Nanobody swaps against a bleomycin resistance protein

The binder covers a patch of short strands and loops on the bleomycin resistance protein from Sphingobacteriaceae, along with part of its C-terminal tail. Structures and binding changes alike are computed here, and none has been observed experimentally.

Target: MFKRSTPVLASLDEAKTINFYTQKLGFNLVDNYNGYLIFERDGIHMHLFHCAKPDECRNMGCYIYVTDIDTLYAEYRQAGVVHPNGPLKLMPFGLRQFAAVDNNGNIFYFAEDKSGITPIED

Starting nanobody: QVQLVESGGGLVQAGGSLRLSCAASGRTISNDDVGWFRQAPGKERDIVAAILGSRGRKYYADSVKGRFTISRDNAKNTVYLQMNSLKPEDTAVYYCNAADQEHGRVDSENSWGQGTQVTVSS

Backbone model:
């Protein structure tokens, strides 16, 4: 039985990541195992490992469903973390979504989870 | 840049049928996520149906399941919405939206048509 999943993303700089996640993204630091970072916000955990070779740790990210996306978007707009190409907009699959980027280049997609779409009829 | 043109709207009696077309130009939409949406006066723009990616997985809002069918004709670069058993509550402006990456990655194009009016009389 699966229970939950947690993203594991790359950190290029421990001190900068801790500051960014706590001050800009609103996470709480839960643990630091010699540079392996664990954050929490609203019951969602995030893990970051230390990436010593930045070229090997590109194109990472995660998809997070949220409630009250307008409030989160306003917070992240004010913090300057919203990706310029990913403002809040209604996507063709029926969810409002925006993107944020962290200090390491990891991309977060935040989407409002709305009911009303019937599962596939193939 | 993709341009989307909706057509096929009009006035129809309850129980009738219409077929909407979303014709694309400027690029191929065969790999896109394409959604049909509707907006009644004073309401938010709501998802009606979607056809996702090149595999064409389909989704429907609960209110239209069994009555509406989304389809794609790649040779004509067009997405259709077949609307059967129309009801007065289906009255709205219908829009299509297309994005060139599944889940609308930050570097994807996301485009709307100008809409087509559907009016269902009782």
């Amino acid at each position: 039985m699966f229970k939950r999943s947690t993203p594991v993303l790359a950190s290029l700089d421990e001190a900068k990541t801790i500051n960014f996640y706590t001050q800009k993204l609103g996470f709480n630091l839960v643990d630091n195992y010699n540079g392996y970072l664990i954050f929490e916000r609203d019951g969602i955990h995030m893990h970051l490992f230390h990436c010593a070779k930045p070229d090997e740790c590109r194109n990472m990210g995660c998809y997070i469903y949220v409630t009250d996306i307008d409030t989160l978007y306003a917070e992240y707009r004010q913090a300057g973390v919203v990706h310029p190409n990913g403002p809040l907009k209604l996507m063709p699959f029926g969810l409002r979504q925006f993107a944020a980027v962290d200090n390491n280049g990891n991309i977060f997609y935040f989407a409002e989870d709305k009911s009303g779409i019937t599962p596939i009829e193939d | 840049q993709v341009q989307l043109v909706e057509s096929g709207g009009g006035l129809v009696q309850a129980g009738g049928s219409l077929r909407l077309s979303c014709a694309a130009s400027g690029r191929t939409i065969s790999n896109d996520d394409v959604g049909w949406f509707r907006q009644a006066p004073g309401k938010e723009r709501d998802i009606v149906a979607a056809i996702l990616g090149s595999r064409g997985r389909k989704y429907y809002a609960d209110s239209v399941k069994g009555r509406f069918t989304i389809s794609r004709d790649n040779a004509k670069n067009t997405v259709y919405l077949q609307m059967n058993s129309l009801k007065p509550e289906d009255t709205a402006v219908y829009y299509c939206n297309a994005a060139d990456q599944e889940h609308g990655r930050v570097d994807s194009e996301n485009s709307w048509g100008q809409g087509t009016q559907v009016t269902v009389s009782s």

Numbering runs sequentially along each chain, with no antibody scheme. Initially, the nanobody's framework residues F37, I47 and W112 cover target L90, P92, G94 and I117, while Y60, D62 and K65 meet target T118. Swaps are always in the nanobody, and the residues they touch are the target's. Each mutant is built on and compared with the baseline, the best design so far.

The first mutant is A50V/H103N/V106I. A50 grazes P92, H103 has no steady partner, and V106, in CDR3, rests against H83, N85 and Y109. The predicted result is a large loss relative to the baseline. The model cannot place this mutant reliably; extra bulk at 50 or 106 may crowd the interface.

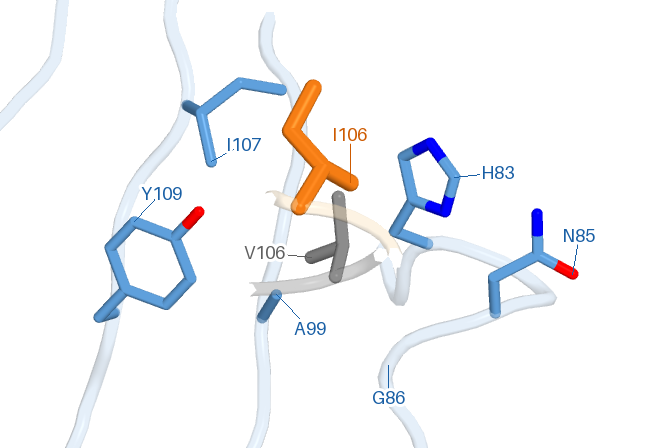
V106I near target H83, N85 and Y109, with the old side chain gray, the new one orange and target residues blue. Only one of the repeated predictions is pictured each time, with dashes for its possible hydrogen bonds; the text counts only contacts that most of the models share.

D33S/G35R/L52I/V106L alters CDR1 residues D33, which lies on P92, and G35, which skims it, along with L52 against F93 and V106 again. Computed binding comes out far worse, with no dependable pose. Arginine needs much more room than glycine, though any of these swaps could be responsible.

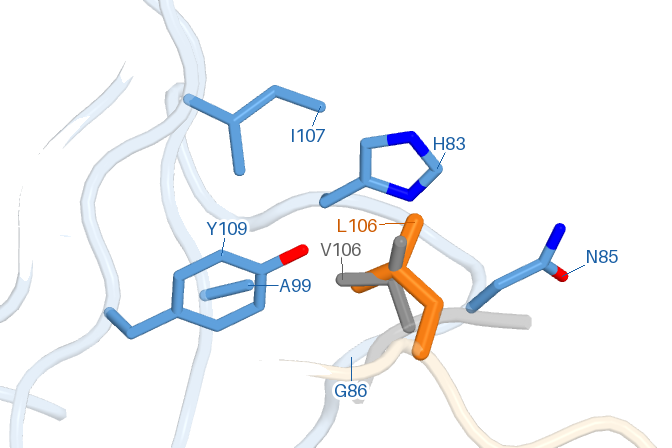
V106L near target H83, N85 and Y109.

In A99M/N110W, both sites belong to CDR3: A99 touches P92, and N110 touches K89. Predicted binding is worse than the baseline's. The placement is uncertain, and methionine and tryptophan together may be too much bulk beside this strand.

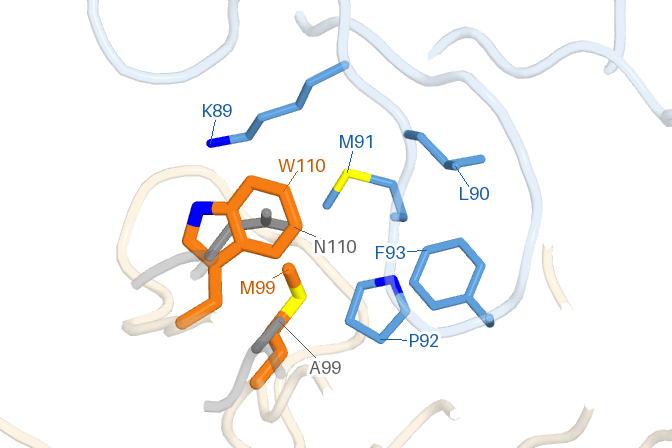
N110W and A99M beside target K89 through F93.

V34N/G35P/A98L changes residues that each just brush P92. Once these swaps are made, the modelled interaction is badly undermined, and no clear pose emerges. Positions 34 and 98 usually point into a nanobody's core, and proline disrupts strands, so the fold itself may suffer.

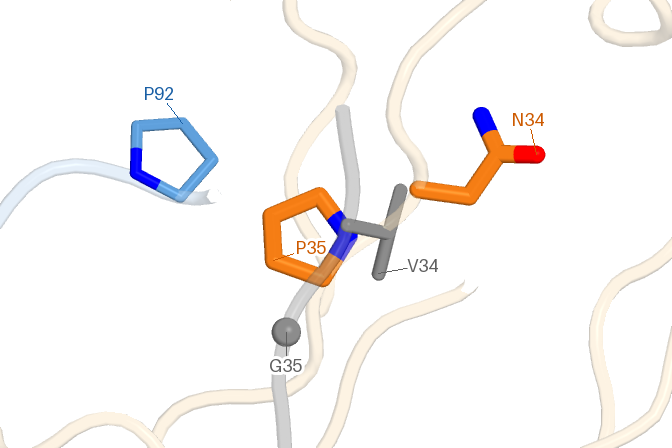
G35P and V34N near target P92.

R57T/A99E/R105S/N110Q replaces R57, lightly touching I120 and D122, and R105, lightly touching Y109, plus A99 on P92 and N110 on K89. The prediction is a plain loss. Without a trustworthy pose, the contacts cannot explain it.

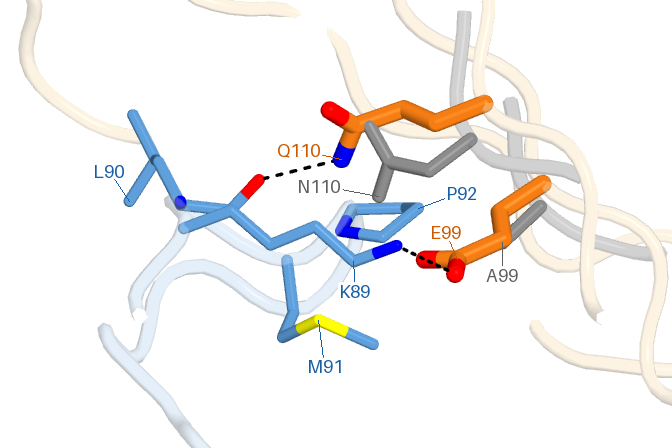
N110Q and A99E beside target K89 through P92.

G35E/Y59F/N110Y revisits G35 near P92 and N110 on K89, and takes the hydroxyl off Y59, a CDR2 residue lying on I117 and P119. Against the baseline, it is computed to be far worse. No binding mode is convincing, perhaps because a charge beside the nonpolar P92 is costly.

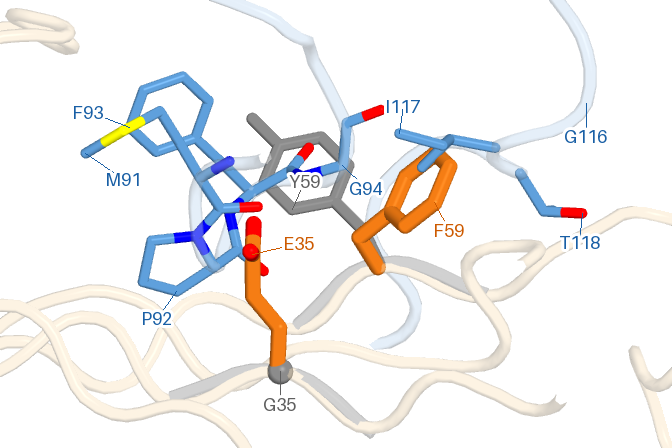
Y59F and G35E, overlaid on the earlier design's pose, with target M91 through G94 and G116 through T118.

In V34A/L52I/N97R/N110D, V34 brushes P92, L52 meets F93, N97 rests on P92 and N110 on K89. Expected binding falls far below the baseline's, and the pose is again unresolved. Aspartate might seem a natural partner for K89, but any benefit is invisible here; arginine may fit poorly against the proline.

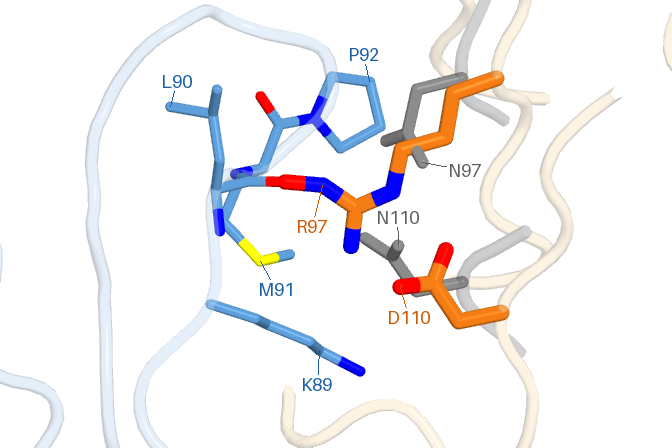
N97R and N110D beside target K89 through P92.

S108R/N110L changes S108, which has no regular contact, and N110 on K89. The modelled interaction is strengthened, and this mutant becomes the baseline. L110 keeps K89 and reaches P92, while R108 only grazes K89. Leucine plausibly suits the lysine's hydrocarbon stem and the proline ring, although the swaps are not tested apart.

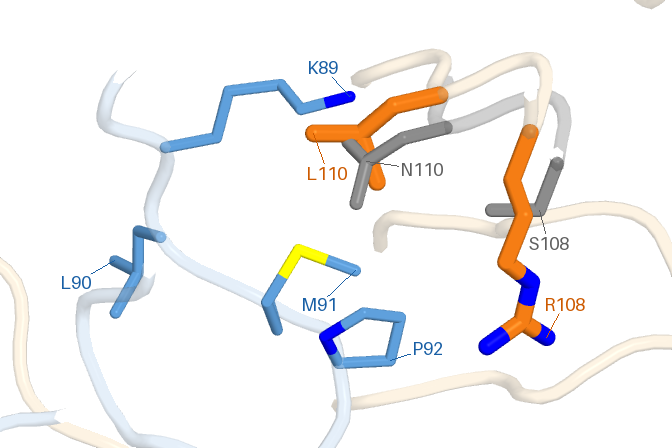
N110L and S108R beside target K89 through P92.

G35F/K58Y puts aromatic rings where G35 skims P92 and K58 skims P119 and I120. The predicted result is a large loss, with no reliable placement. Every replacement of G35 has come with a large loss, always alongside other swaps, which suggests that P92 needs the space glycine leaves.

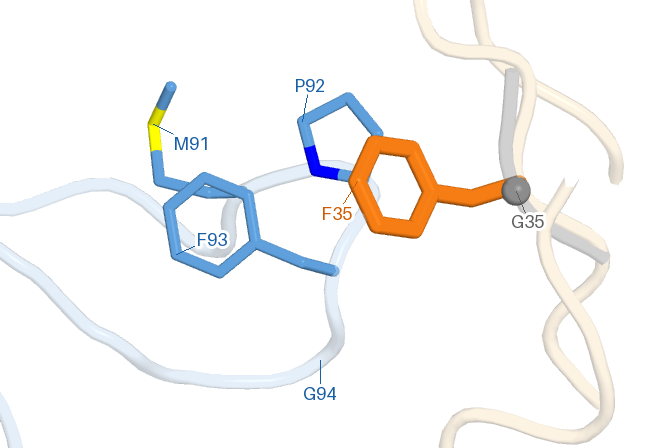
G35F, overlaid on the earlier design's pose, with target M91 through G94.

Y59F/N97L makes Y59, on I117 and P119, and N97, on P92, less polar. Computed binding comes out equivalent to the baseline's, so neither is kept. F59 holds the same partners, and both L97 and L110 now touch M91 as well. The hydroxyl seems dispensable, and the added nonpolar contact brings no evident benefit.

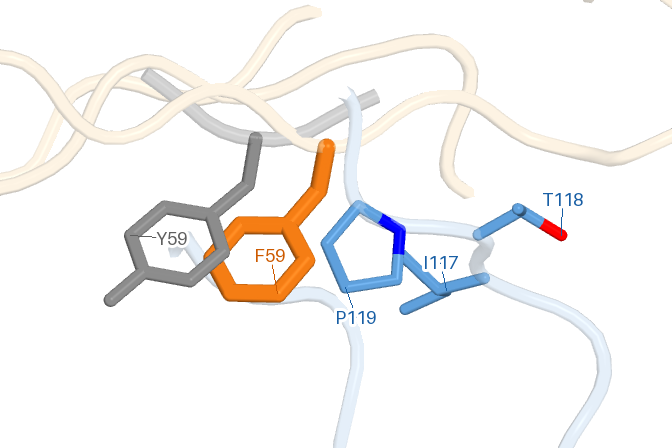
Y59F beside target I117, T118 and P119.

D33N/R105K/D107N makes conservative swaps at D33 on P92, R105 near Y109 and D107 on N85. Predicted binding is on par with the baseline, which stays. The asparagines keep the old contacts, K105 makes a backbone hydrogen bond to Y109, and K58 pairs its backbone with that of I120. Neither acidic charge appears essential.

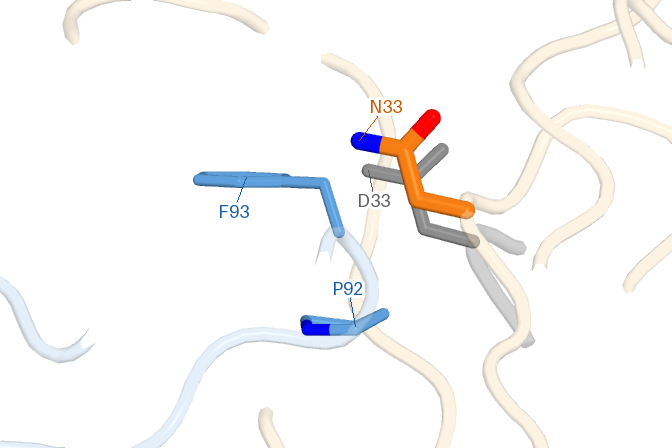
D33N beside target P92 and F93.

Y59F/D107T/L110I changes Y59 on I117 and P119, D107 on N85, and L110 on K89 and P92. The modelled interaction is preserved, and the baseline stands. F59 and T107 retain their partners, while I110 keeps K89 and trades P92 for M91. Either branched aliphatic side chain seems to serve at 110.

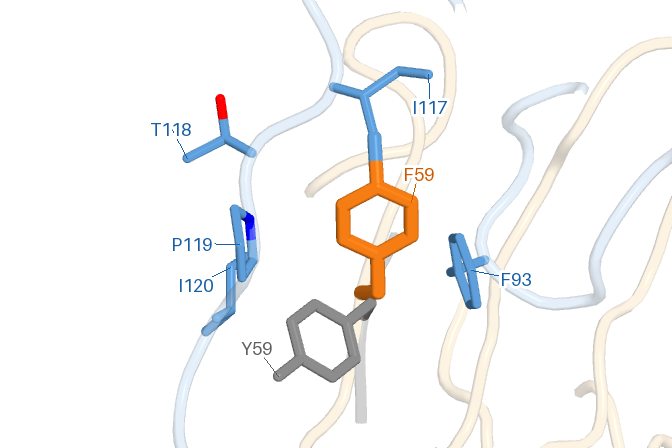
Y59F with target F93 and I117 through I120.

K58R/Y59I/R105Q involves K58, loosely near P119 and I120, Y59 on I117 and P119, and R105 at the edge of Y109. The prediction is a gain, and all these swaps are carried forward. I59 keeps P119 and exchanges I117 for F93, R58 brushes I120 and E121, and Q105 settles against Y109. Nanobody D46 also forms a salt bridge with target K114. A compact hydrophobe may fit between F93 and the tail better than a ring does, but the credit cannot be divided.

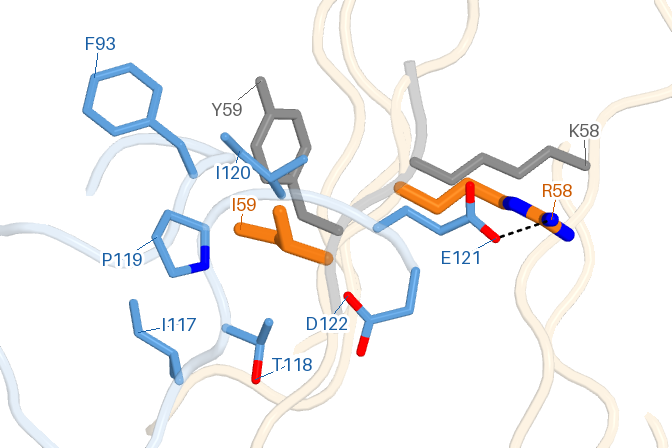
Y59I and K58R with target F93 and I117 through D122.

In V34I/A99H/D100P/D107E, V34 brushes P92, A99 rests on it, D100 has no steady partner, and D107 by now hydrogen-bonds to N85. Computed binding is better, making this the new baseline. H99 hydrogen-bonds to K89 and lies against M91 and P92, and E107 makes a backbone hydrogen bond to K89. I34 still just brushes P92, and P100 stays off the target. Nearby, E102 gains packing and a hydrogen bond with Y109, and V106 shifts its backbone hydrogen bond from Y109 to N85; Q105 loses Y109 and R45 loses L90. Histidine may offer a mix of ring packing and hydrogen bonding that methionine and glutamate do not, and proline may stiffen CDR3, though neither is isolated.

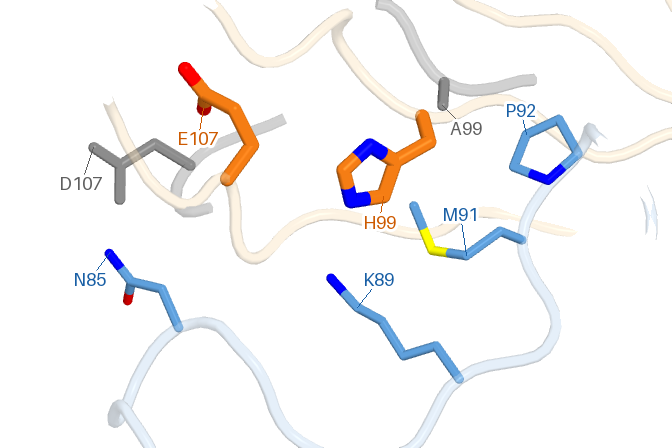
A99H and D107E with target N85, K89, M91 and P92.

L52D/R57K/I59K/N97P changes L52 on F93, the now unengaged R57, I59 on F93 and P119 through E121, and N97, which rests on P92 and hydrogen-bonds to the L90 backbone. Predicted binding is far worse than the baseline's, with no secure pose. Charges probably suit the F93 ring poorly, and proline cannot replace the asparagine's hydrogen bond.

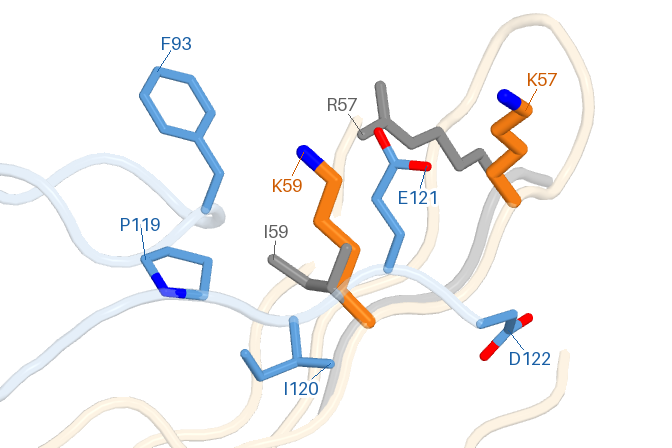
I59K and R57K, overlaid on the earlier design's pose, with target F93 and P119 through D122.

The best design overall therefore carries V34I/K58R/Y59I/A99H/D100P/R105Q/D107E/S108R/N110L. It is predicted to bind far better than the start, with moderate confidence in the modelled interface.

Final nanobody: QVQLVESGGGLVQAGGSLRLSCAASGRTISNDDIGWFRQAPGKERDIVAAILGSRGRRIYADSVKGRFTISRDNAKNTVYLQMNSLKPEDTAVYYCNAHPQEHGQVERELSWGQGTQVTVSS

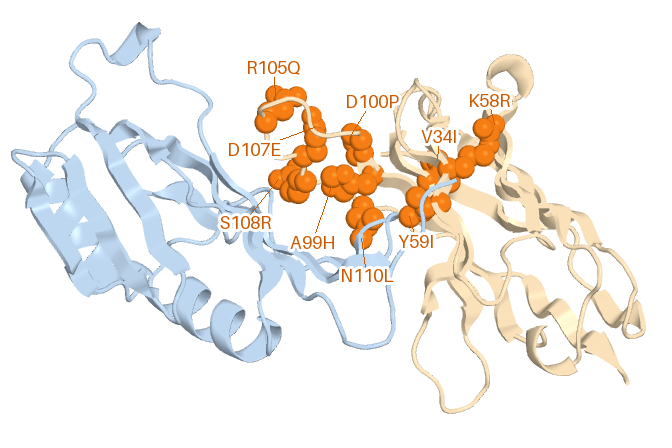
The whole final complex, with the target pale blue, the binder pale orange and side chains that differ from the start as orange spheres.

The predictions favor a close, largely nonpolar fit around target L90 through G94, supplied by nanobody F37, I47, L52 and W112, with glycine left at 35 and D33 and N97 against P92. Target K89 is best served by an aliphatic residue at 110, histidine at 99 and backbone hydrogen bonds with 107 and 108. On one flank, nanobody V106 fills the patch formed by target H83, N85, A99 and Y109, with E102 bonding to that tyrosine. On the other, nanobody I59 bridges F93 and the tail, and R58 bonds to D122 through the backbone.

The predictions discourage any side chain at 35, larger residues at 106, aromatic or polar replacements at 110, charges facing F93, and arginine or proline at 97. These warnings all come from combined swaps with uncertain poses, so each marks a suspect and leaves the cause unproven.